Nanobody design against the divalent-cation tolerance protein CutA

The target was the divalent-cation tolerance protein CutA from Campylobacterota.

Target sequence: MKVSDYCTITTTTDNQENVELITQTLLQKELAACVQTSSIESSYRWRGKIITSKEIRLDIKTKVSLFDEVKEAIEALHTYDVPEILMIKIDAASHNYLHWIDDETVKPHYTETVTDALLQKL

Starting nanobody, numbered sequentially along the chain: EVQLVESGGGLVQPGGSLRLSCAASGVTFGPSIMGWFRQAPGKGREFVATHFTRDDGSRTNYADSVKGRFTISRDNAGNSVYLQMNSLRAEDTAVYYCLFVPFVDDEERRIGLYWGQGTQVTVSS

Predicted complex (target, then binder):
Amino acid sequence: MKVSDYCTITTTTDNQENVELITQTLLQKELAACVQTSSIESSYRWRGKIITSKEIRLDIKTKVSLFDEVKEAIEALHTYDVPEILMIKIDAASHNYLHWIDDETVKPHYTETVTDALLQKL
Amino acid sequence: EVQLVESGGGLVQPGGSLRLSCAASGVTFGPSIMGWFRQAPGKGREFVATHFTRDDGSRTNYADSVKGRFTISRDNAGNSVYLQMNSLRAEDTAVYYCLFVPFVDDEERRIGLYWGQGTQVTVSS
């Protein structure tokens, strides 16, 4: 187990229905161990003006190996054309927490490394 | 292969009703989200309604703009979803897309998220 195999993925949305849809999809498909939400205000430039809007930030605890699937789920379900999807790898964490992430997420598709190595020695 | 077939769109006057249907094939009945999004020309897609089914019950969600006018329901077999649209307004004009998110795929790890091809709803006097 390497700490760098784990990450937080962030996205934001402007409605609670989108939060629920993304959260339930990720948890039910075991693509994330946890989805945490927070109410935020976002300020950004849009068409020459500074816009402030209320959003909900999702912090998704999962494995780096699941990023592409999480990204595809968010893109498919999100109401923004170009949603924020950022991955932040974990530099340090408690071992029991990382074990919990492993327990609550799908195992890597590739699981038989020893067998594959033996078959490739010819 | 999972396929979604929408039907029931058409032209209707303001205040009228339509019923959309979406049938999913190539999938085993089970826990899932089914639902509807819509997209008007030149706009982003908009959430309309979802029907969430788990082993311990079901739940529905609606966009505020359609609450009290639209009703989502699901076939007991679990592979079809319906959207009853009443009191239709001009702003309901859009292509309506069916969404299917099975929670139990055929043991593959890839994302099983499926969209239909869309059915046009036009509300015009």
């Amino acid at each position: 187990m390497k700490v760098s195999d784990y990450c937080t993925i962030t996205t934001t949305t402007d409605n609670q229905e989108n939060v629920e849809l993304i959260t339930q999809t990720l948890l039910q498909k075991e693509l994330a161990a946890c989805v945490q939400t927070s109410s935020i205000e976002s300020s950004y430039r849009w068409r020459g003006k500074i816009i402030t809007s209320k959003e909900i930030r999702l912090d998704i605890k999962t494995k780096v190996s699941l990023f592409d699937e999480v990204k595809e789920a968010i893109e498919a379900l999100h109401t923004y054309d170009v949603p924020e999807i950022l991955m932040i790898k974990i530099d340090a964490a408690s071992h029991n927490y990382l074990h919990w992430i492993d327990d609550e997420t799908v195992k890597p598709h590739y699981t038989e490394t020893v067998t594959d190595a033996l078959l490739q020695k010819l | 292969e999972v396929q979604l077939v929408e039907s029931g769109g058409g032209l209707v006057q303001p205040g009228g009703s339509l019923r959309l249907s979406c049938a999913a094939s190539g999938v085993t009945f089970g826990p899932s989200i089914m639902g509807w999004f819509r997209q008007a020309p030149g706009k982003g897609r908009e959430f309309v309604a979802t029907h969430f089914t788990r082993d311990d019950g079901s739940r529905t969600n609606y966009a505020d703009s359609v609450k009290g006018r639209f009703t989502i329901s699901r076939d007991n077999a679990g592979n079809s979803v319906y959207l009853q649209m009443n009191s239709l307004r001009a702003e309901d004009t859009a292509v309506y897309y069916c969404l299917f998110v099975p929670f139990v795929d055929d043991e593959e790890r890839r994302i099983g998220l499926y969209w239909g091809q869309g059915t046009q709803v036009t509300v015009s006097s």

All structures and effects described here came from computational prediction, and binding was never measured.

Round 1. Phe52Gly + Ile111Tyr was strongly disfavored by the calculation relative to the starting nanobody, which remained the template. In the template, Phe52 of CDR2 lay against the target's Gln24 and Gln28, and Ile111 of CDR3 rested on the target's Leu31 and Glu69. The variant could not be placed on the target with confidence, so there were no new contacts to compare. It removed a ring from one part of the interface and added one to another, and the cost could not be divided between the two changes.

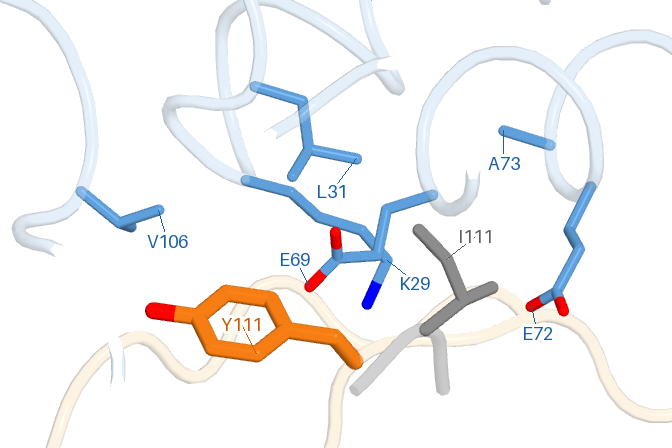
Ile111Tyr overlaid on the template's pose near target Lys29, Leu31, Glu69, Glu72, Ala73 and Val106, with the old side chain gray, the new one orange and target residues blue. Dashes in these pictures mark polar contacts in a single prediction; the text follows the consensus of the predictions, so the two can differ.

Round 2. Phe52Trp + Gly112Asp was predicted to weaken binding severely and was set aside. The larger indole replaced the phenyl ring beside the target's Gln24 and Gln28, while aspartate replaced a CDR3 glycine whose backbone hydrogen-bonded to the target's Lys29. No reliable complex emerged. An acid near a lysine looks attractive, but the existing bond used the nanobody's main chain, and a side chain may have disturbed its geometry. The tryptophan could also have contributed.

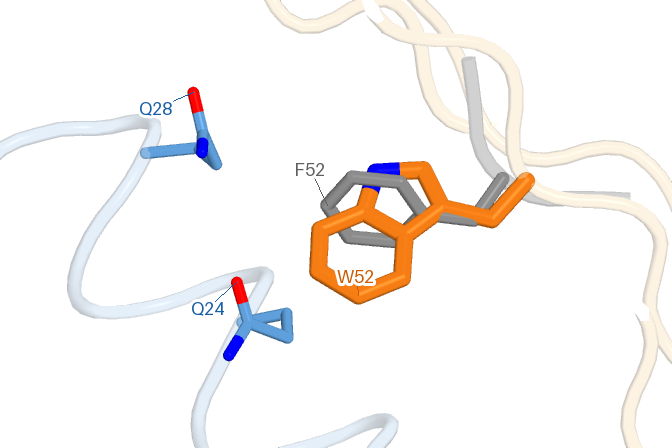
Phe52Trp beside target Gln24 and Gln28.

Round 3. Ile33Met was expected to hurt considerably, and the template kept its isoleucine. This CDR1 residue sat against Leu21, a hydrophobic side chain on a target helix that was also contacted by the nanobody's Phe37 and Leu99. With methionine, the binding mode became uncertain. Since both residues are nonpolar, the result suggested that shape mattered: a compact, branched side chain may have fitted around the target leucine better than a longer, flexible one.

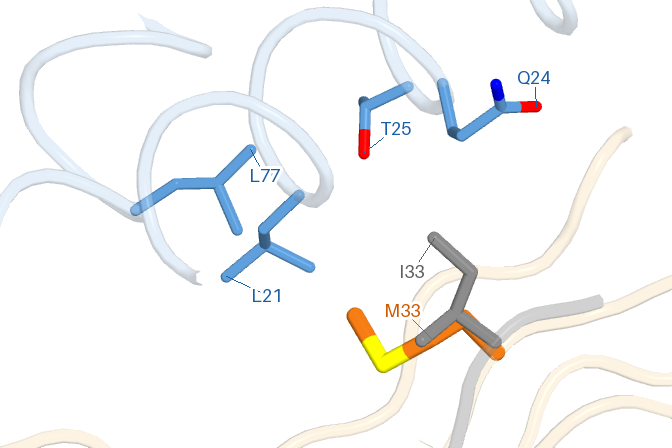
Ile33Met with target Leu21, Gln24, Thr25 and Leu77.

Round 4. The calculation heavily disfavored Ile33Tyr + Phe103Tyr, which was not kept. The pair put a bulky phenol at the CDR1 contact with the target's Leu21 and added a hydroxyl to the CDR3 ring lying on the target's Gln28. The variant had no dependable docked position. Crowding at position 33 would be consistent with round 3, although the tyrosine at 103 was not tested separately and might have carried its own cost.

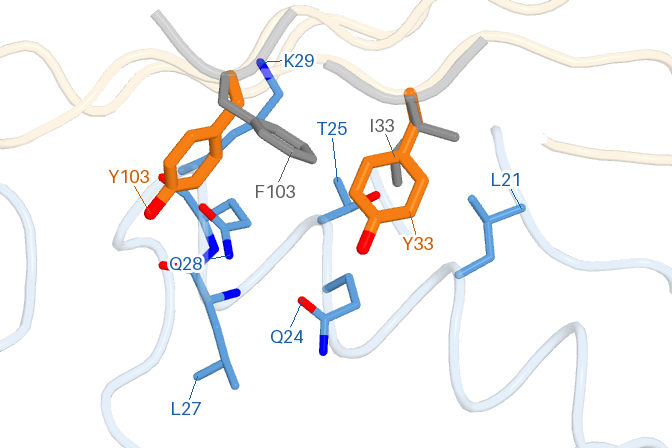
Ile33Tyr + Phe103Tyr superimposed on the template's pose, with target Leu21, Gln24, Thr25, Leu27, Gln28 and Lys29.

Round 5. Gly112Glu was predicted to be highly deleterious, leaving the template unchanged. The backbone hydrogen bond from Gly112 to the target's Lys29 gave way to an unresolved binding mode. This time the glycine was replaced on its own, and the chance of a salt bridge to the lysine evidently did not compensate. Glycine permits close approaches and backbone angles that other residues resist, and CDR3 may have needed either property here.

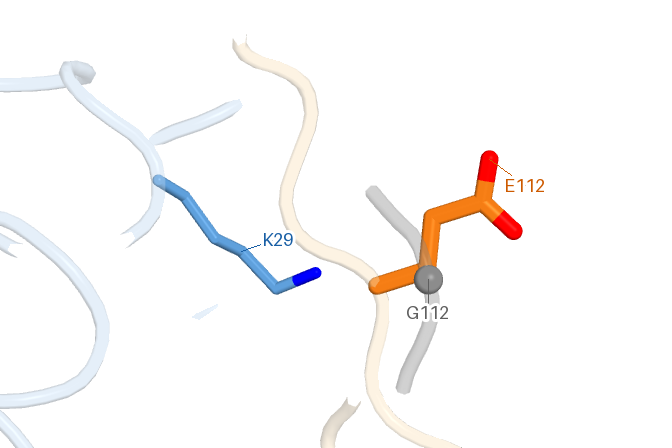
Gly112Glu placed on the template's pose next to target Lys29.

Round 6. Phe103Leu was predicted to diminish binding greatly and was dropped. The CDR3 phenylalanine had rested on the target's Gln28, whereas the leucine variant yielded no trustworthy arrangement of the two proteins. Leucine preserved the nonpolar character but gave up the broad, flat face that a ring can lay against a glutamine side chain. That face was plausibly what this stretch of helix favored.

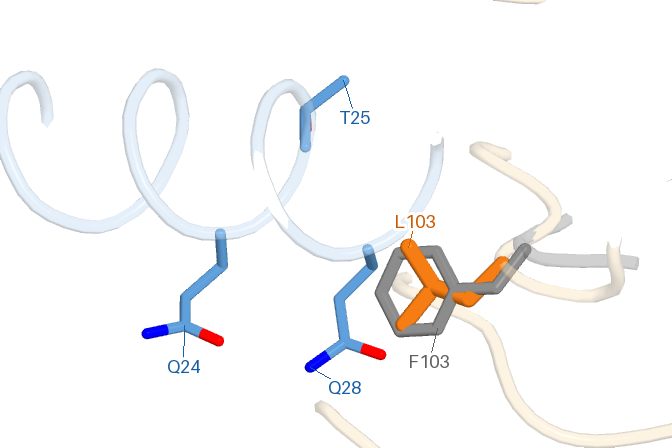
Phe103Leu overlaid on the template's pose, with target Gln24, Thr25 and Gln28.

Round 7. Phe52Gly + Arg59Val was expected to hurt badly, so the template stood. These substitutions removed both the ring against the target's Gln24 and Gln28 and the salt bridge from the nanobody's Arg59 to the target's Glu20. The model no longer settled on a convincing complex. Losing both CDR2 contacts to the same helix may have been too much for this template, though the pair did not reveal which loss mattered more.

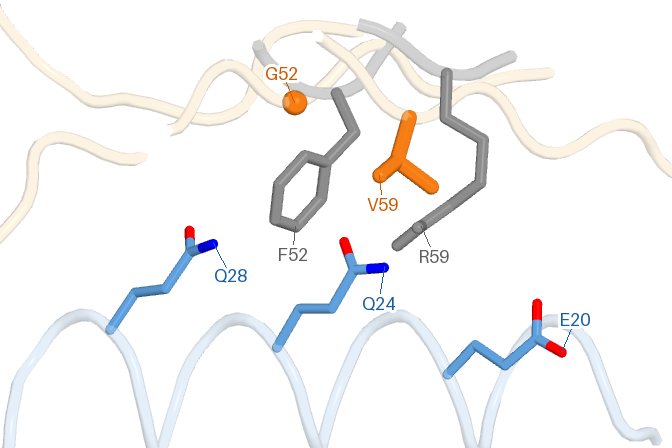
Phe52Gly + Arg59Val with target Glu20, Gln24 and Gln28.

Round 8. Arg54Lys + Arg59Thr was predicted to be roughly neutral and was not adopted. In CDR2, Arg54 had only grazed the target's Gln28, while Arg59 had paired with the target's Glu20. Neither replacement kept a consistent contact with the target. The salt bridge therefore appeared dispensable, perhaps because charge pairs near solvent often contribute little once the cost of displacing water is paid. This also cast suspicion on the missing ring in round 7.

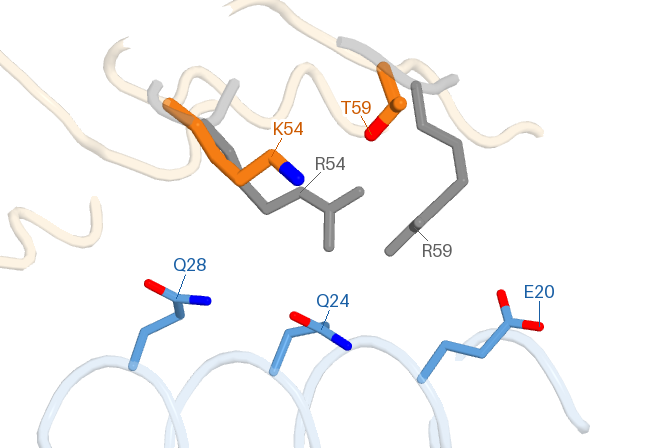
Arg54Lys + Arg59Thr with target Glu20, Gln24 and Gln28.

Round 9. Leu113Ile was predicted to strengthen binding, and the variant became the template. Leucine at this CDR3 position had contacted Ala73 and Leu77 on a target helix. Isoleucine retained those contacts and also reached the target's Ala76. The two side chains have the same composition but branch at different carbons, so the gain probably came from a closer fit to the shallow, nonpolar surface formed by the alanines and leucine.

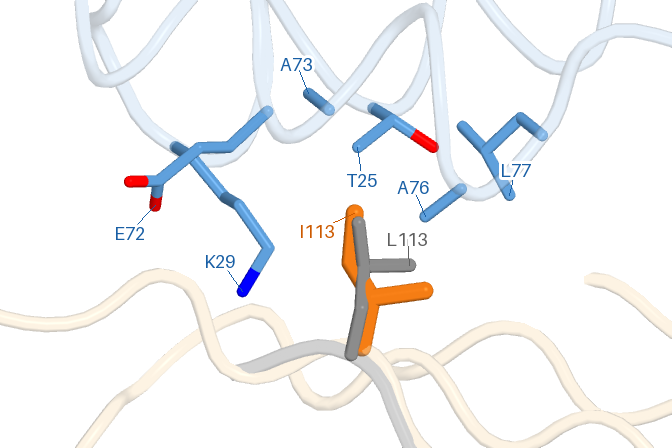
Leu113Ile with target Thr25, Lys29, Glu72, Ala73, Ala76 and Leu77.

Round 10. Asp105Trp was expected to make little difference, and the template kept aspartate. The CDR3 acid had formed a salt bridge with the target's Lys29. Tryptophan instead hydrogen-bonded to that lysine's backbone and lay against the target's loop residues Leu31 and Val106. Meanwhile, the nanobody's Ile111 lost its own contact with Leu31. The new interactions seemed to offset the lost ones, with one nonpolar side chain largely taking another's place on the same patch.

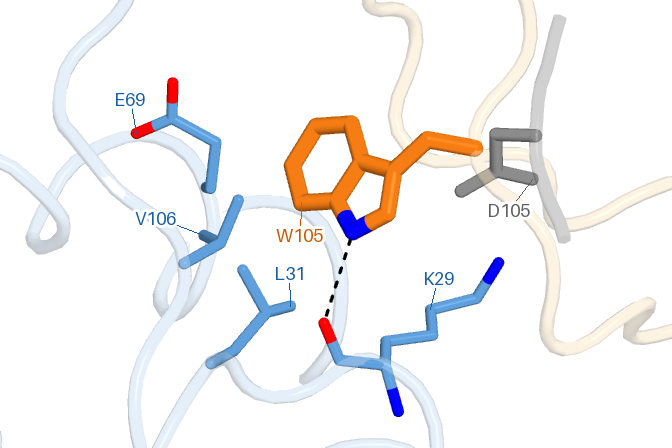
Asp105Trp with target Lys29, Leu31, Glu69 and Val106.

Round 11. Phe52His + Ile113Pro was sharply disfavored by the calculation and went no further. In the template, Phe52 touched the target's Gln24, and Ile113 covered the target's Ala73, Ala76 and Leu77. No credible pose was found for the variant. Proline restricts the backbone and lacks isoleucine's reach, so it may have spoiled the fit obtained in round 9, but the more polar ring at position 52 could not be excluded as a cause.

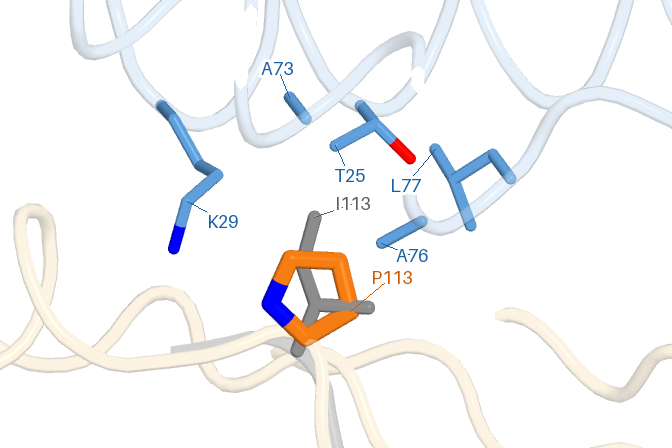
Ile113Pro with target Thr25, Lys29, Ala73, Ala76 and Leu77.

Round 12. Arg59Val + Val104Gly was predicted to be beneficial, and both substitutions joined Ile113 in the template. Valine at CDR2 position 59 gave up the salt bridge to the target's Glu20, and CDR3 position 104 had no persistent target contact before or after. The gains appeared elsewhere in CDR3: Phe103 extended onto the target's Thr25 and Lys29, and the backbone of Arg109 gained a hydrogen bond to the same lysine. The nanobody's Ile111 drew away from the target's Leu31, Glu69 and Glu72. Glycine may have let the loop settle differently, although neither substitution was tested alone.

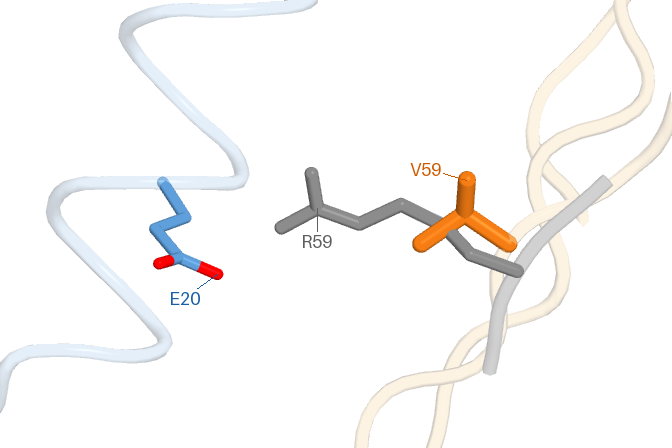
Arg59Val beside target Glu20.

Round 13. A large loss of binding was predicted for Leu99Arg, and leucine was retained. This CDR3 residue bridged the target's Leu21 and Leu77, linking the nonpolar faces of two helices. With arginine, the position of the nanobody could not be established reliably. A long, charged side chain between two leucines would be hard to accommodate and costly to remove from water, which was the likely explanation.

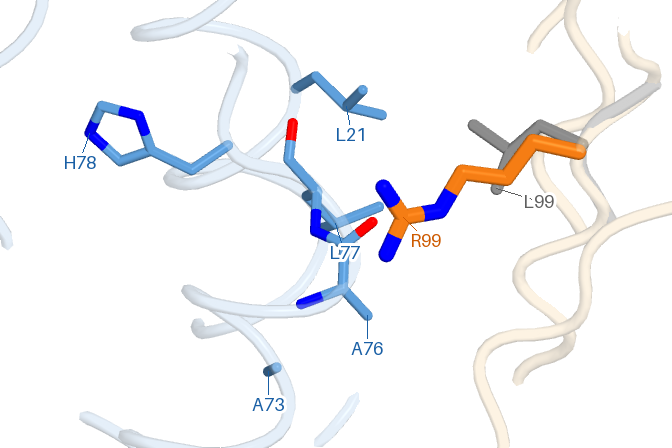
Leu99Arg superimposed on the template's pose, with target Leu21, Ala73, Ala76, Leu77 and His78.

Round 14. Phe52Gly + Ile111Tyr was predicted to boost binding and was carried into the template. Glycine at 52 surrendered the CDR2 contacts with the target's Gln24 and Gln28. In CDR3, Ile111 had been only skimming the target's Lys29 and Glu69, whereas tyrosine lay against the target's Leu31 and Glu69. The neighboring Arg110 gained a hydrogen bond to the backbone of the target's Lys29, a salt bridge to its Glu30 and contact with its Val106. This same pair had been strongly disfavored in round 1, before Leu113Ile, Arg59Val and Val104Gly were present. The rearranged CDR3 may have made room for tyrosine and reduced the need for Phe52, but the separate contributions remained unknown.

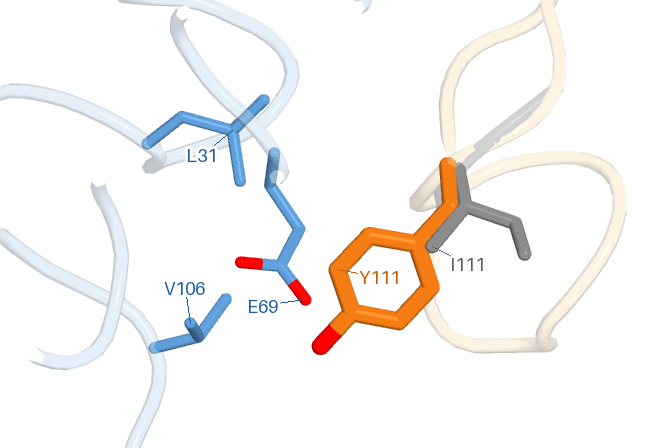
Ile111Tyr with target Leu31, Glu69 and Val106.

Round 15. Gly112Asn was predicted to be severely deleterious and was discarded. The glycine still hydrogen-bonded through its backbone to the target's Lys29, and the asparagine variant lacked a well-defined binding mode. Because asparagine is uncharged, negative charge alone was unlikely to explain the earlier results with aspartate and glutamate. A need for glycine's small size or backbone freedom fitted all three.

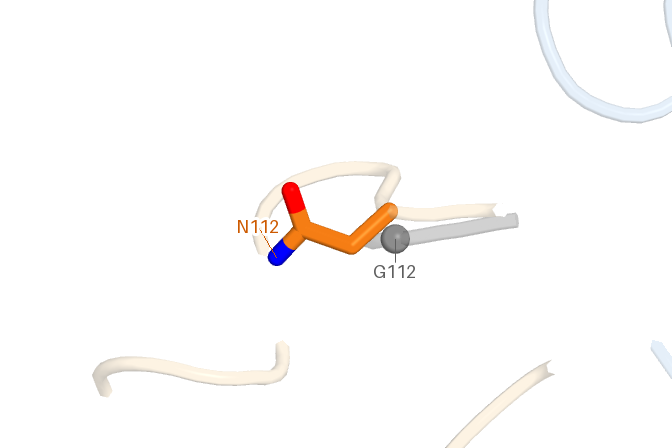
Gly112Asn, with no target residue near enough to be drawn.

Round 16. Glu107Thr was expected to hurt substantially, so the template was left as it was. The CDR3 glutamate had only brushed His109 in a target loop, and threonine made no lasting contact with the target. So slight a change in contacts did not explain so large an effect. An influence on the shape or charge of CDR3 was possible but unproven.

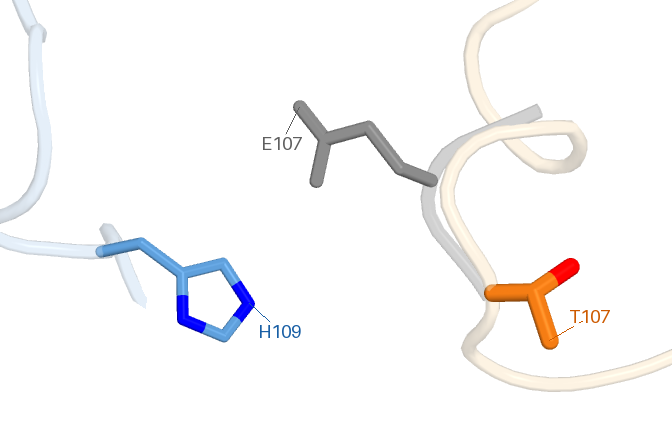
Glu107Thr near target His109.

The best design was the template from round 14, carrying Phe52Gly + Arg59Val + Val104Gly + Ile111Tyr + Leu113Ile. It was predicted to bind far better than the starting nanobody, and its interface was modelled with confidence.

Final sequence: EVQLVESGGGLVQPGGSLRLSCAASGVTFGPSIMGWFRQAPGKGREFVATHGTRDDGSVTNYADSVKGRFTISRDNAGNSVYLQMNSLRAEDTAVYYCLFVPFGDDEERRYGIYWGQGTQVTVSS

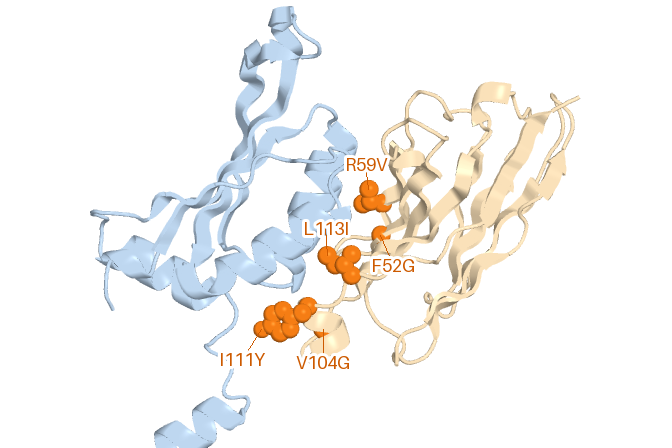
The whole final complex, with the target pale blue, the nanobody pale orange and the side chains that differ from the start shown as orange spheres.

Overall, the predictions favored a close nonpolar fit to the target's Leu21, Ala73, Ala76 and Leu77, supplied by the nanobody's Ile33, Phe37, Leu99 and Ile113. They also favored a flat ring at nanobody position 103, over the target's Thr25, Gln28 and Lys29. That lysine was a hub for hydrogen bonds from the backbones of nanobody Pro102, Arg109 and Gly112. Beside it, the nanobody's Tyr111 covered the target's Leu31 and Glu69, and its Arg110 paired with the target's Glu30. Framework Arg45 and Trp115 bonded to the target backbone around Ala76, though neither was varied.

The calculations argued against methionine at nanobody position 33, a positive charge at 99, leucine at 103, threonine at 107 and every side chain tried at 112. They placed little value on the salt bridge from position 59, and the one from 105 could be traded for other contacts. Glycine at 52 with tyrosine at 111 was favored only in the template that already held Val59, Gly104 and Ile113, so that pair is best considered together with those residues.